# Editing a nanobody against a tetratricopeptide repeat protein

The target was a tetratricopeptide repeat protein from *Geminicoccus harenae*.

Target sequence: MAAFQAALLERSHERVPLDWATTQSNLGNVLAALGEREGNTIRLEEAVAAYRNALLEYSRERVPLLDWAATQNNLGIVLHVLGERRSDRKMLEQALVCVSNARAVYVNEARQIHRAPQLDARIAAIEGSLRNLYATP

Starting nanobody, numbered sequentially along the chain: QVQLVESGGGLVQPGRSLRLSCAASGYDIIFAYLAWYRQAPGKQRELVASIISGGNTNYADSVKGRFTISRDNGKNTVYLQMNSLKPEDTAVYYCNVGSKVYWGQGTQVTVSS

Co-folded model of the target and the binder:
């Protein structure tokens, strides 16, 4: 039993980087939801860290395009929320790039045209946030 | 602020090579969808090559086998190696992060006999 379980854990270890990355992205989703519900920017920061951990692991391995795009989009949404709350230009710029990364993959590479309206709306909202920040003395 | 600065363009004879560079600042390219586009006079801007993390690449049919996109994460720089250049490759080449958002100012590539 123990030797068989150890062999199964070693097989899972070869796949642990991608499973771990998926778990990190899902953890980001939970933390983002908690952070927004509780008004808790610490939870939102933890969500950003979890999404970035997922993306770092994806950068080491070939990854399904849609998983990468979803993680980018979700990271961008949280950075938009944080950037708005903190009036943080750098976070808003990063949010814009993240959602745009997701759009490029979803629409251009994966040909999921039906996603374009939502992605474009988020991009426009982030651009509006940036314009508001520059216009405020 | 995200900035993209292209370099490496110029005038070359057909059959020669050029290497374009795009230095990024204000964003870590390891996380980015990166692309090279080009626009010839009187034509629409077209995708030439793209790369994301993990090495997934895509190329326009007109450049497959001749052009190679790559990146150096340590220098925060993306490259386009252009081999066997043809007159139809003449265009302004643009570095791009996320299909619509950040563009470099462009670098001219002219291939003429």
């Amino acid at each position: 039993m123990a030797a068989f379980q150890a062999a199964l854990l070693e097989r899972s270890h070869e796949r642990v980087p991608l499973d771990w990355a998926t778990t990190q992205s899902n953890l980001g989703n939970v933390l983002a939801a908690l952070g927004e519900r509780e008004g808790n920017t610490i939870r939102l920061e933890e969500a950003v860290a979890a999404y970035r951990n997922a993306l770092l692991e994806y950068s080491r391995e070939r990854v399904p395009l849609l998983d990468w795009a979803a993680t980018q989009n979700n990271l961008g949404i949280v950075l938009h929320v944080l950037g708005e709350r903190r009036s943080d230009r750098k976070m808003l710029e990063q949010a814009l790039v993240c959602v745009s990364n997701a759009r490029a993959v979803y629409v251009n590479e994966a040909r999921q045209i039906h996603r374009a309206p939502q992605l474009d709306a988020r991009i426009a909202a982030i651009e509006g946030s940036l314009r508001n920040l520059y216009a405020t003395p | 602020q995200v900035q993209l600065v292209e370099s490496g363009g110029g005038l070359v004879q057909p059959g020669r090579s050029l290497r374009l560079s795009c230095a990024a600042s204000g964003y870590d390219i390891i996380f980015a969808y990166l692309a090279w586009y080009r626009q010839a006079p009187g034509k629409q801007r077209e995708l030439v090559a793209s790369i994301i993390s993990g090495g997934n690449t895509n190329y326009a049919d007109s450049v497959k086998g001749r052009f190679t996109i790559s990146r150096d994460n340590g220098k925060n720089t993306v490259y386009l190696q252009m081999n066997s250049l043809k007159p139809e490759d003449t265009a302004v080449y643009y570095c791009n992060v996320g299909s619509k958002v950040y563009w470099g100012q462009g670098t001219q590539v002219t291939v003429s006999s």

All structures and binding outcomes were computational predictions, unsupported by experiment.

## I30S and G55D

The starting nanobody was the first template, meaning the best design so far. Its I30 (CDR1) rested against target S59, and its G55 (CDR2) made a backbone hydrogen bond to target R62. With I30S and G55D, recognition of the target was predicted to deteriorate.

D55 kept the bond and packed against R62, but S30 only grazed S59. Hydrogen bonds from binder Q1 to target E93 and binder Y27 to target N101 disappeared, and these losses may have outweighed the gains. The template was kept.

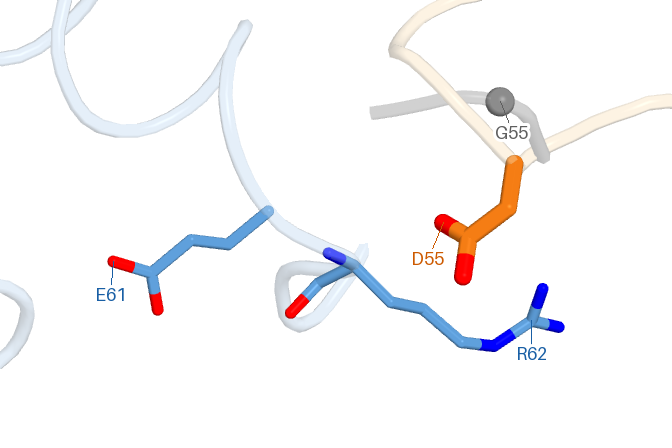
G55D near target E61 and R62, with the old side chain gray, the new one orange and target residues blue. The close-ups each come from a single predicted structure, whose polar contacts are dashed; the description keeps to bonds found in a majority of the models.

## Y33K and T57Q

Binder Y33 (CDR1) lay against target W68, N101, A104 and E109, hydrogen-bonding to N101 through its backbone and to E109 through its side chain. Binder T57 (CDR2) had no consistent contact. Y33K and T57Q left the modelled hold on the target far looser than the template's.

No reliable pose emerged, and the edits were dropped. Lysine could in principle pair with E109, but probably could not replace the ring's broad packing surface.

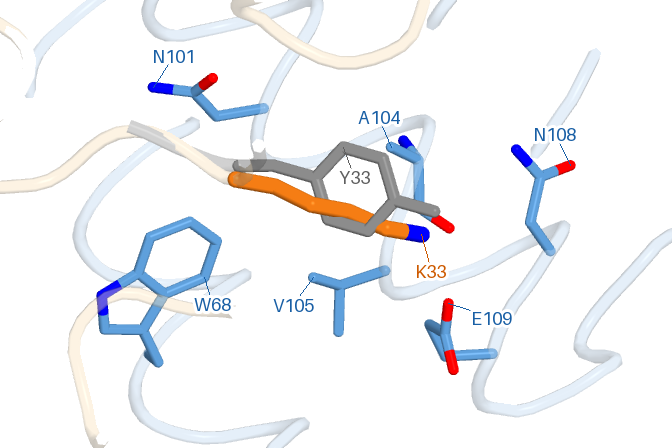
Y33K overlaid on the template's pose, with target W68, N101, A104 and E109.

## A32H and Y33W

Binder A32, next to the closely packed Y33, only brushed target W68 and N101. The A32H and Y33W mutant was expected to bind far less avidly than the template.

It could not be placed with confidence and was discarded. Tryptophan is aromatic but larger than tyrosine and lacks its hydroxyl, and either enlarged side chain may have crowded the site.

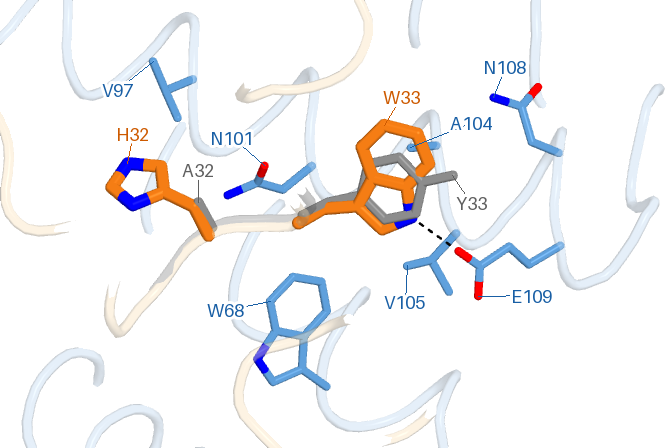
Y33W and A32H near target W68, N101, A104 and E109.

## F31W and Y33I

Binder F31 (CDR1) lay on target L55 and L56, with backbone hydrogen bonds to target Q72 and N101. When F31W was combined with Y33I, predicted binding was much poorer.

The pose was uncertain, and the template stayed. A larger ring might have displaced the bonded backbone at 31, while isoleucine offered no hydroxyl for target E109.

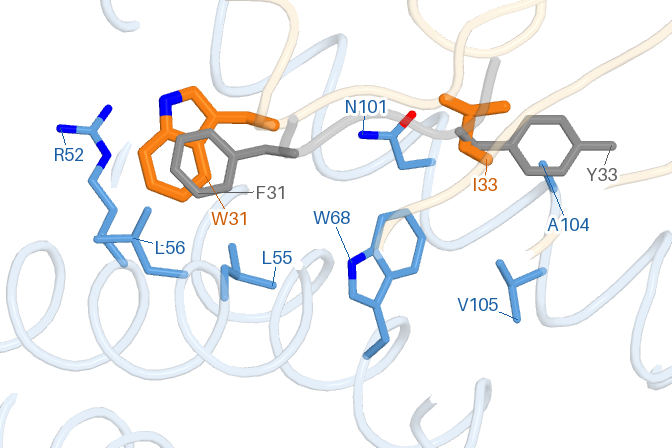
F31W and Y33I near target L55, L56, W68 and N101.

## A32T and I52W

Binder I52 (CDR2) packed against target W68, which binder A32 also touched lightly. Computed binding after A32T and I52W was far weaker.

No dependable complex was obtained, so neither edit was kept. Both added bulk near W68, making crowding a plausible but unconfirmed cause.

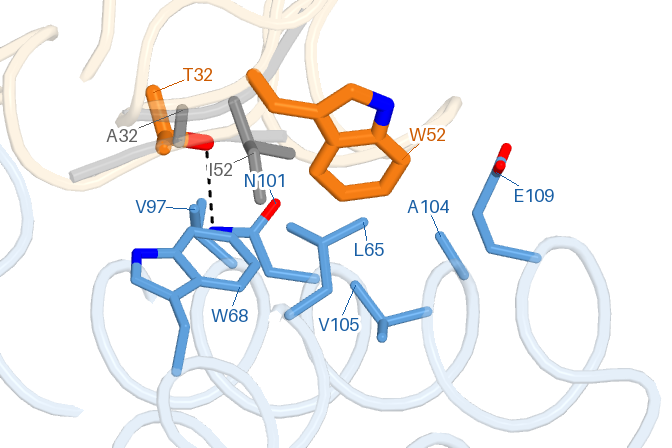
I52W and A32T near target L65, W68, N101 and V105.

## Y33R and Y102G

Binder Y102 (CDR3) covered target V97, while binder Y33 spanned target W68 to E109. With Y33R and Y102G, recognition was predicted to deteriorate sharply.

The design had no trustworthy pose and was set aside. Removing both rings probably cost too much packing for a positive charge near E109 to repay.

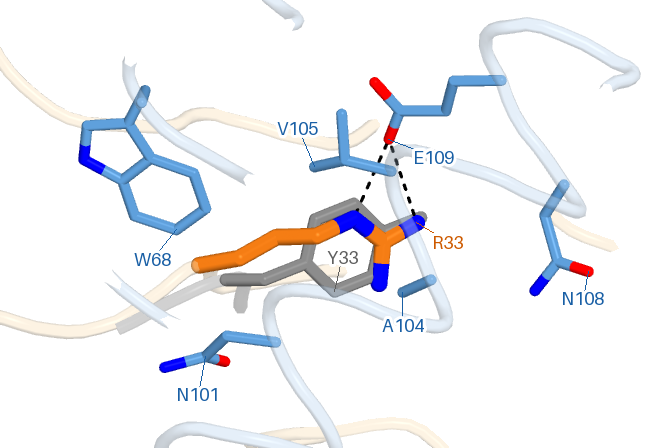
Y33R near target W68, N101, A104 and E109.

## Y33P and I52L

Binder Y33 and I52 both leaned on target W68. Y33P and I52L left the predicted hold much looser than the template's.

No binding mode was well defined, and the template remained. Proline lacks a backbone NH and restricts the chain, so it may have disrupted the bond to target N101 as well as removing the ring. The effect of leucine could not be separated.

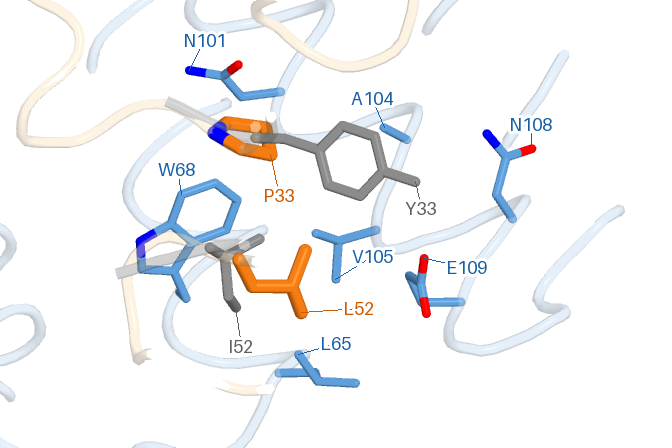
Y33P and I52L overlaid on the template's pose, with target L65, W68, N101 and E109.

## I30S and K100R

Binder I30 contacted target S59, and binder K100 (CDR3) sat near the like-charged target R103. The I30S and K100R mutant was expected to bind far less avidly than the template.

It yielded no reliable pose and was dropped. Arginine kept a positive charge beside R103 and serine gave up packing, but these changes did not clearly explain so large a decline.

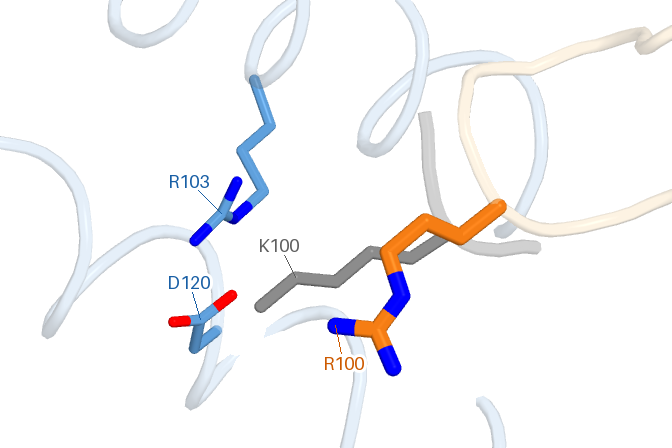
K100R near target R103 and D120.

## I30R and N58S

Binder I30 packed on target S59, and binder N58 (CDR2) hydrogen-bonded to target E109. When I30R and N58S were made, predicted binding was better.

R30 only skimmed target L56 and S59, while the shorter S58 preserved the bond to E109. Binder S53 gained packing against target W68, and binder Q1 lost its bond to target E93. CDR2 may have settled more closely, although the contacts did not single out either edit. This design became the template.

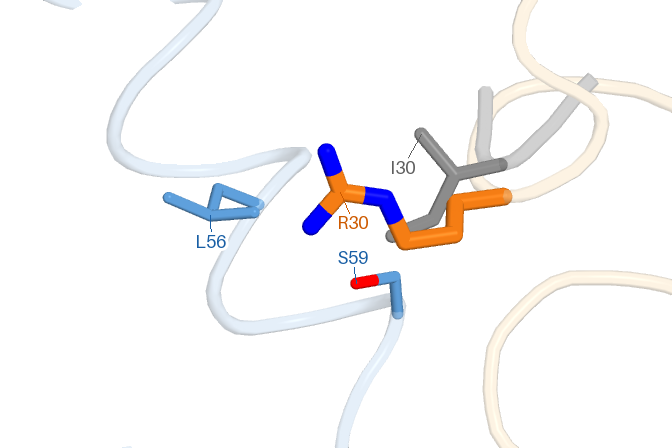
I30R near target L56 and S59.

## R30S, Y33R and S58N

In the new template, R30 grazed target L56 and S59, Y33 packed on target N101, A104 and E109, and S58 bonded to E109. Computed binding after R30S, Y33R and S58N was far weaker.

The pose was unresolved, and the edits were discarded. Loss of the tyrosine was a likely contributor, though the design also undid both recently adopted edits.

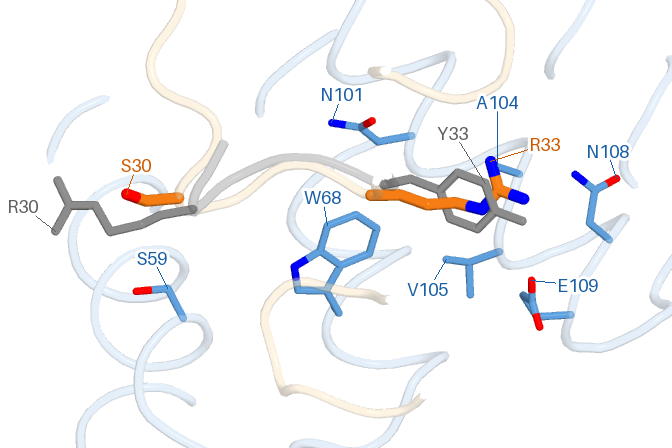
Y33R and R30S overlaid on the template's pose, with target S59, W68, N101 and E109.

## Y33R and S58N

This design retained binder R30 and changed Y33 and S58, both hydrogen-bond partners of target E109. With Y33R and S58N, recognition was predicted to deteriorate severely.

Again no credible pose emerged, and the template stood. Because N58 had been compatible with the starting pose, Y33R was the likelier cause, suggesting that charge could not substitute for the ring's shape.

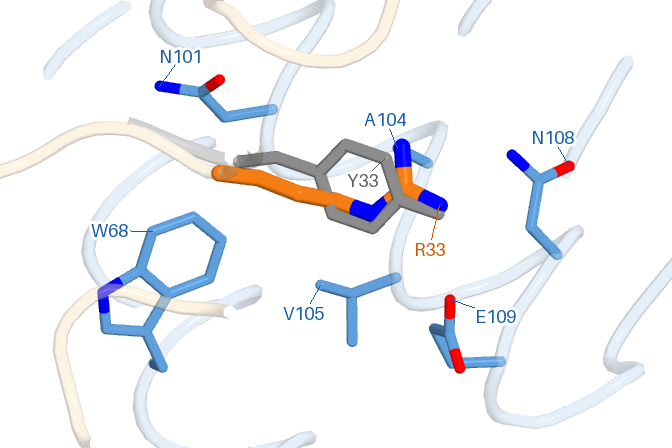
Y33R overlaid on the template's pose, with target W68, N101, A104 and E109.

## S53G and S99N

Binder S53 (CDR2) hydrogen-bonded to and packed against target W68, and binder S99 (CDR3) rested on target A104. S53G and S99N left the modelled hold tighter than the template's.

G53 touched the target only lightly, but neighbouring G54 formed a backbone-to-backbone hydrogen bond with target E61, and binder R30 packed onto target L56 and S59. N99 contacted A104 and bonded to the backbone of target S100, while binder Y33 lost packing on target E109. Glycine may have let CDR2 approach more closely, though either edit could have supplied the gain. Both were carried forward.

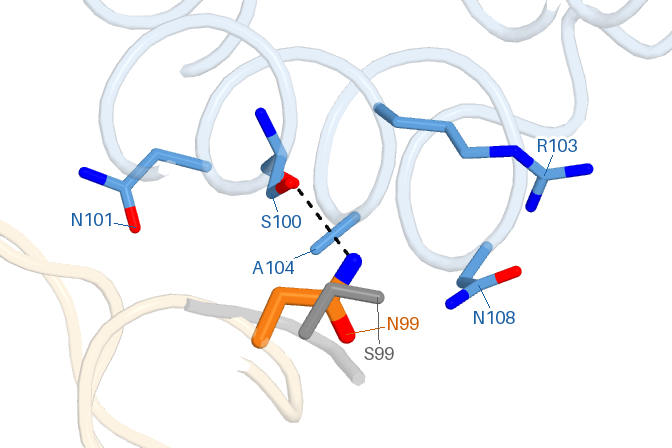
S99N near target S100, N101, R103 and A104.

## Y27F and G53S

Binder Y27 (CDR1) packed on target V97, and binder G53 lay lightly against target Y58, S59, E61 and W68. The Y27F and G53S mutant was expected to bind less avidly than the template.

F27 made no lasting contact. S53 packed on S59 and W68, but binder N99 lost its bond to target S100 and binder V101 left V97. The restored serine may have shifted the binder at CDR3's expense. The template was retained.

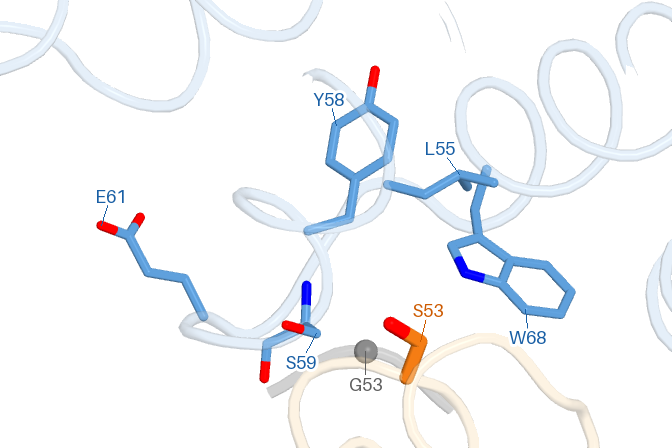
G53S near target Y58, S59, E61 and W68.

## Y33E, G98M and Y102R

Binder Y33 bonded to target N101 and E109. In CDR3, G98 brushed target V97, S100 and N101, and Y102 packed on V97. When Y33E, G98M and Y102R were made, predicted binding was much poorer.

No pose could be assigned reliably, and all three were dropped. Glutamate would face the negative E109, methionine might not fit the space glycine occupied, and arginine was a doubtful partner for valine.

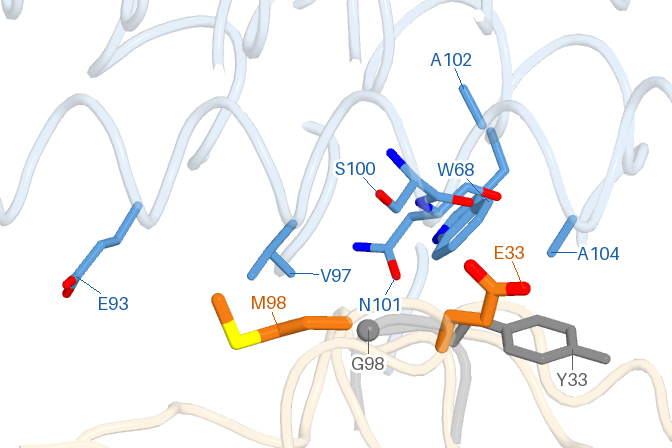
Y33E and G98M overlaid on the template's pose, with target W68, V97, S100 and N101.

## Y27W, S58D and V101Y

Binder Y27 contacted target V97, binder S58 now barely reached target E109, and binder V101 (CDR3) packed on target L96 and V97. Computed binding after Y27W, S58D and V101Y was far weaker.

W27 packed on target Q94 and V97, but Y101 kept only L96, and D58 placed a negative charge beside E109. Binder N99 also traded its bond to target S100 for one to target N108. Repulsion and a poorer CDR3 fit probably contributed, and the template was unchanged.

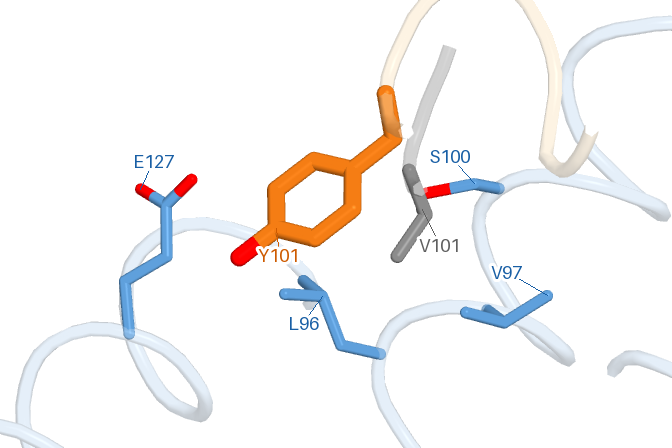
V101Y near target L96, V97, S100 and E127.

## S58T and N99R

Binder S58 grazed target E109, while binder N99 packed on target S100 and A104 and bonded to the S100 backbone. With S58T and N99R, recognition was predicted to deteriorate greatly.

T58 packed against and bonded to E109. R99 bonded to target N108, but lost the asparagine's contacts and approached the positive target R103. Its length and charge were the likelier problem. Neither edit was adopted.

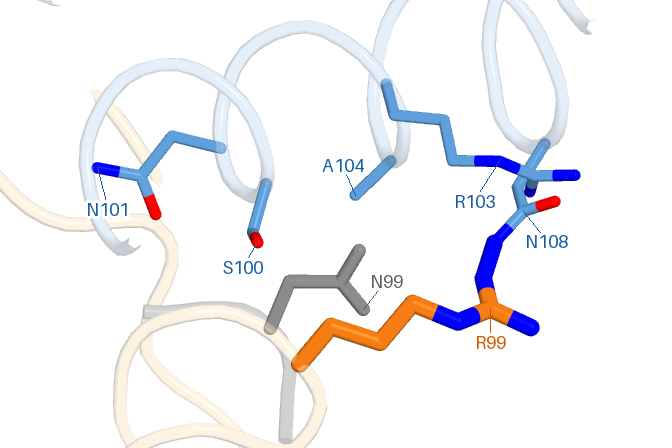
N99R near target S100, R103, A104 and N108.

## Y27F and I52F

Binder Y27 rested on target V97, and binder I52 sat against target L65, W68 and V105. Y27F and I52F left the predicted hold about as it was.

F52 kept those contacts and reached target E109, and binder Y33 gained packing on W68, V105 and E109. However, F27 disengaged, binder R30 and N56 lost packing, and binder R71 lost a hydrogen bond to the backbone of target S59. Gains and losses apparently cancelled, so the template stayed.

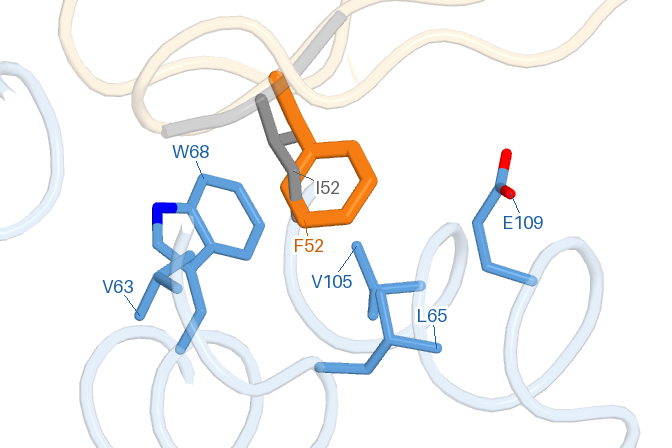
I52F near target L65, W68, V105 and E109.

## Y27F, I52F and N99G

This design changed binder Y27 and I52 as before, together with N99, which packed on target S100 and A104 and bonded to the S100 backbone. The Y27F, I52F and N99G mutant was expected to bind more avidly than the template.

F27 again lacked steady contact, F52 again reached target E109, and G99 barely met A104. Binder Y33 gained packing on target V105 and E109 and a hydrogen bond to target N108, although binder R30 and N56 lost contacts. Only N99G distinguished this design from the previous one, so it accounted for the gain in this background, perhaps by letting Y33 seat more fully. All three edits were kept.

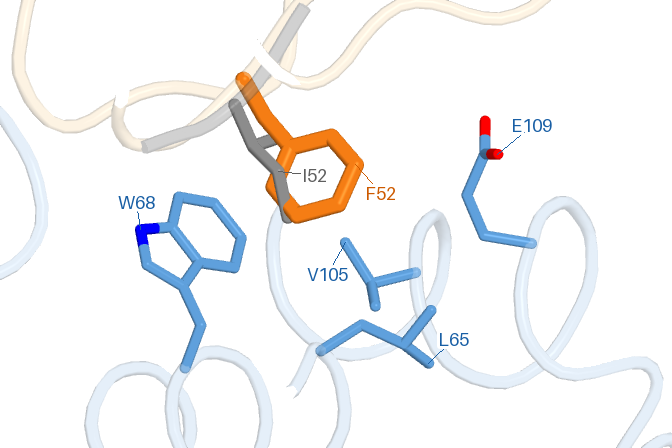
I52F near target L65, W68, V105 and E109.

## What the predictions favored

The last design was the best overall, with a confidently modelled interface and predicted binding far better than at the start. It carried Y27F, I30R, I52F, S53G, N58S and S99G.

Final sequence: QVQLVESGGGLVQPGRSLRLSCAASGFDIRFAYLAWYRQAPGKQRELVASIFGGGNTSYADSVKGRFTISRDNGKNTVYLQMNSLKPEDTAVYYCNVGGKVYWGQGTQVTVSS

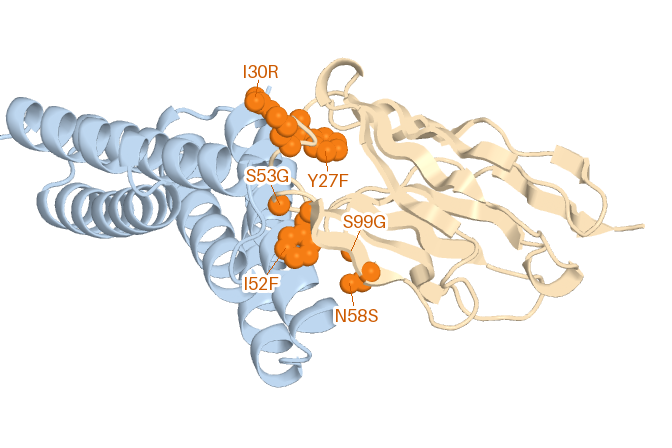
The final complex, with the target pale blue, the binder pale orange and side chains that differ from the start as orange spheres.

The predictions favored an aromatic core on the binder. Y33 packed across target W68, N101, A104, V105 and E109 and hydrogen-bonded to N101, N108 and E109. F31 covered target L55, L56 and S59, with backbone bonds to Q72 and N101, while F52 filled the largely hydrophobic patch at target L65, W68 and V105.

Around this core, small hydroxyl side chains at binder 50 and 58 suited target E109, and glycines at 53 and 99 appeared to allow a close approach. Binder V101 and Y102 gave hydrophobic cover to target L96 and V97, and K100 formed a salt bridge with target D120 despite the nearby R103. Binder 27 and 30 made no firm contact in the final model.

Above all, the predictions argued against replacing binder Y33: every design that did so lost a reliable pose, although each carried other edits too. More tentatively, they disfavored serine at binder 30, added bulk at 32 or 98, acidic side chains facing target E109, and arginine at binder 99 beside target R103.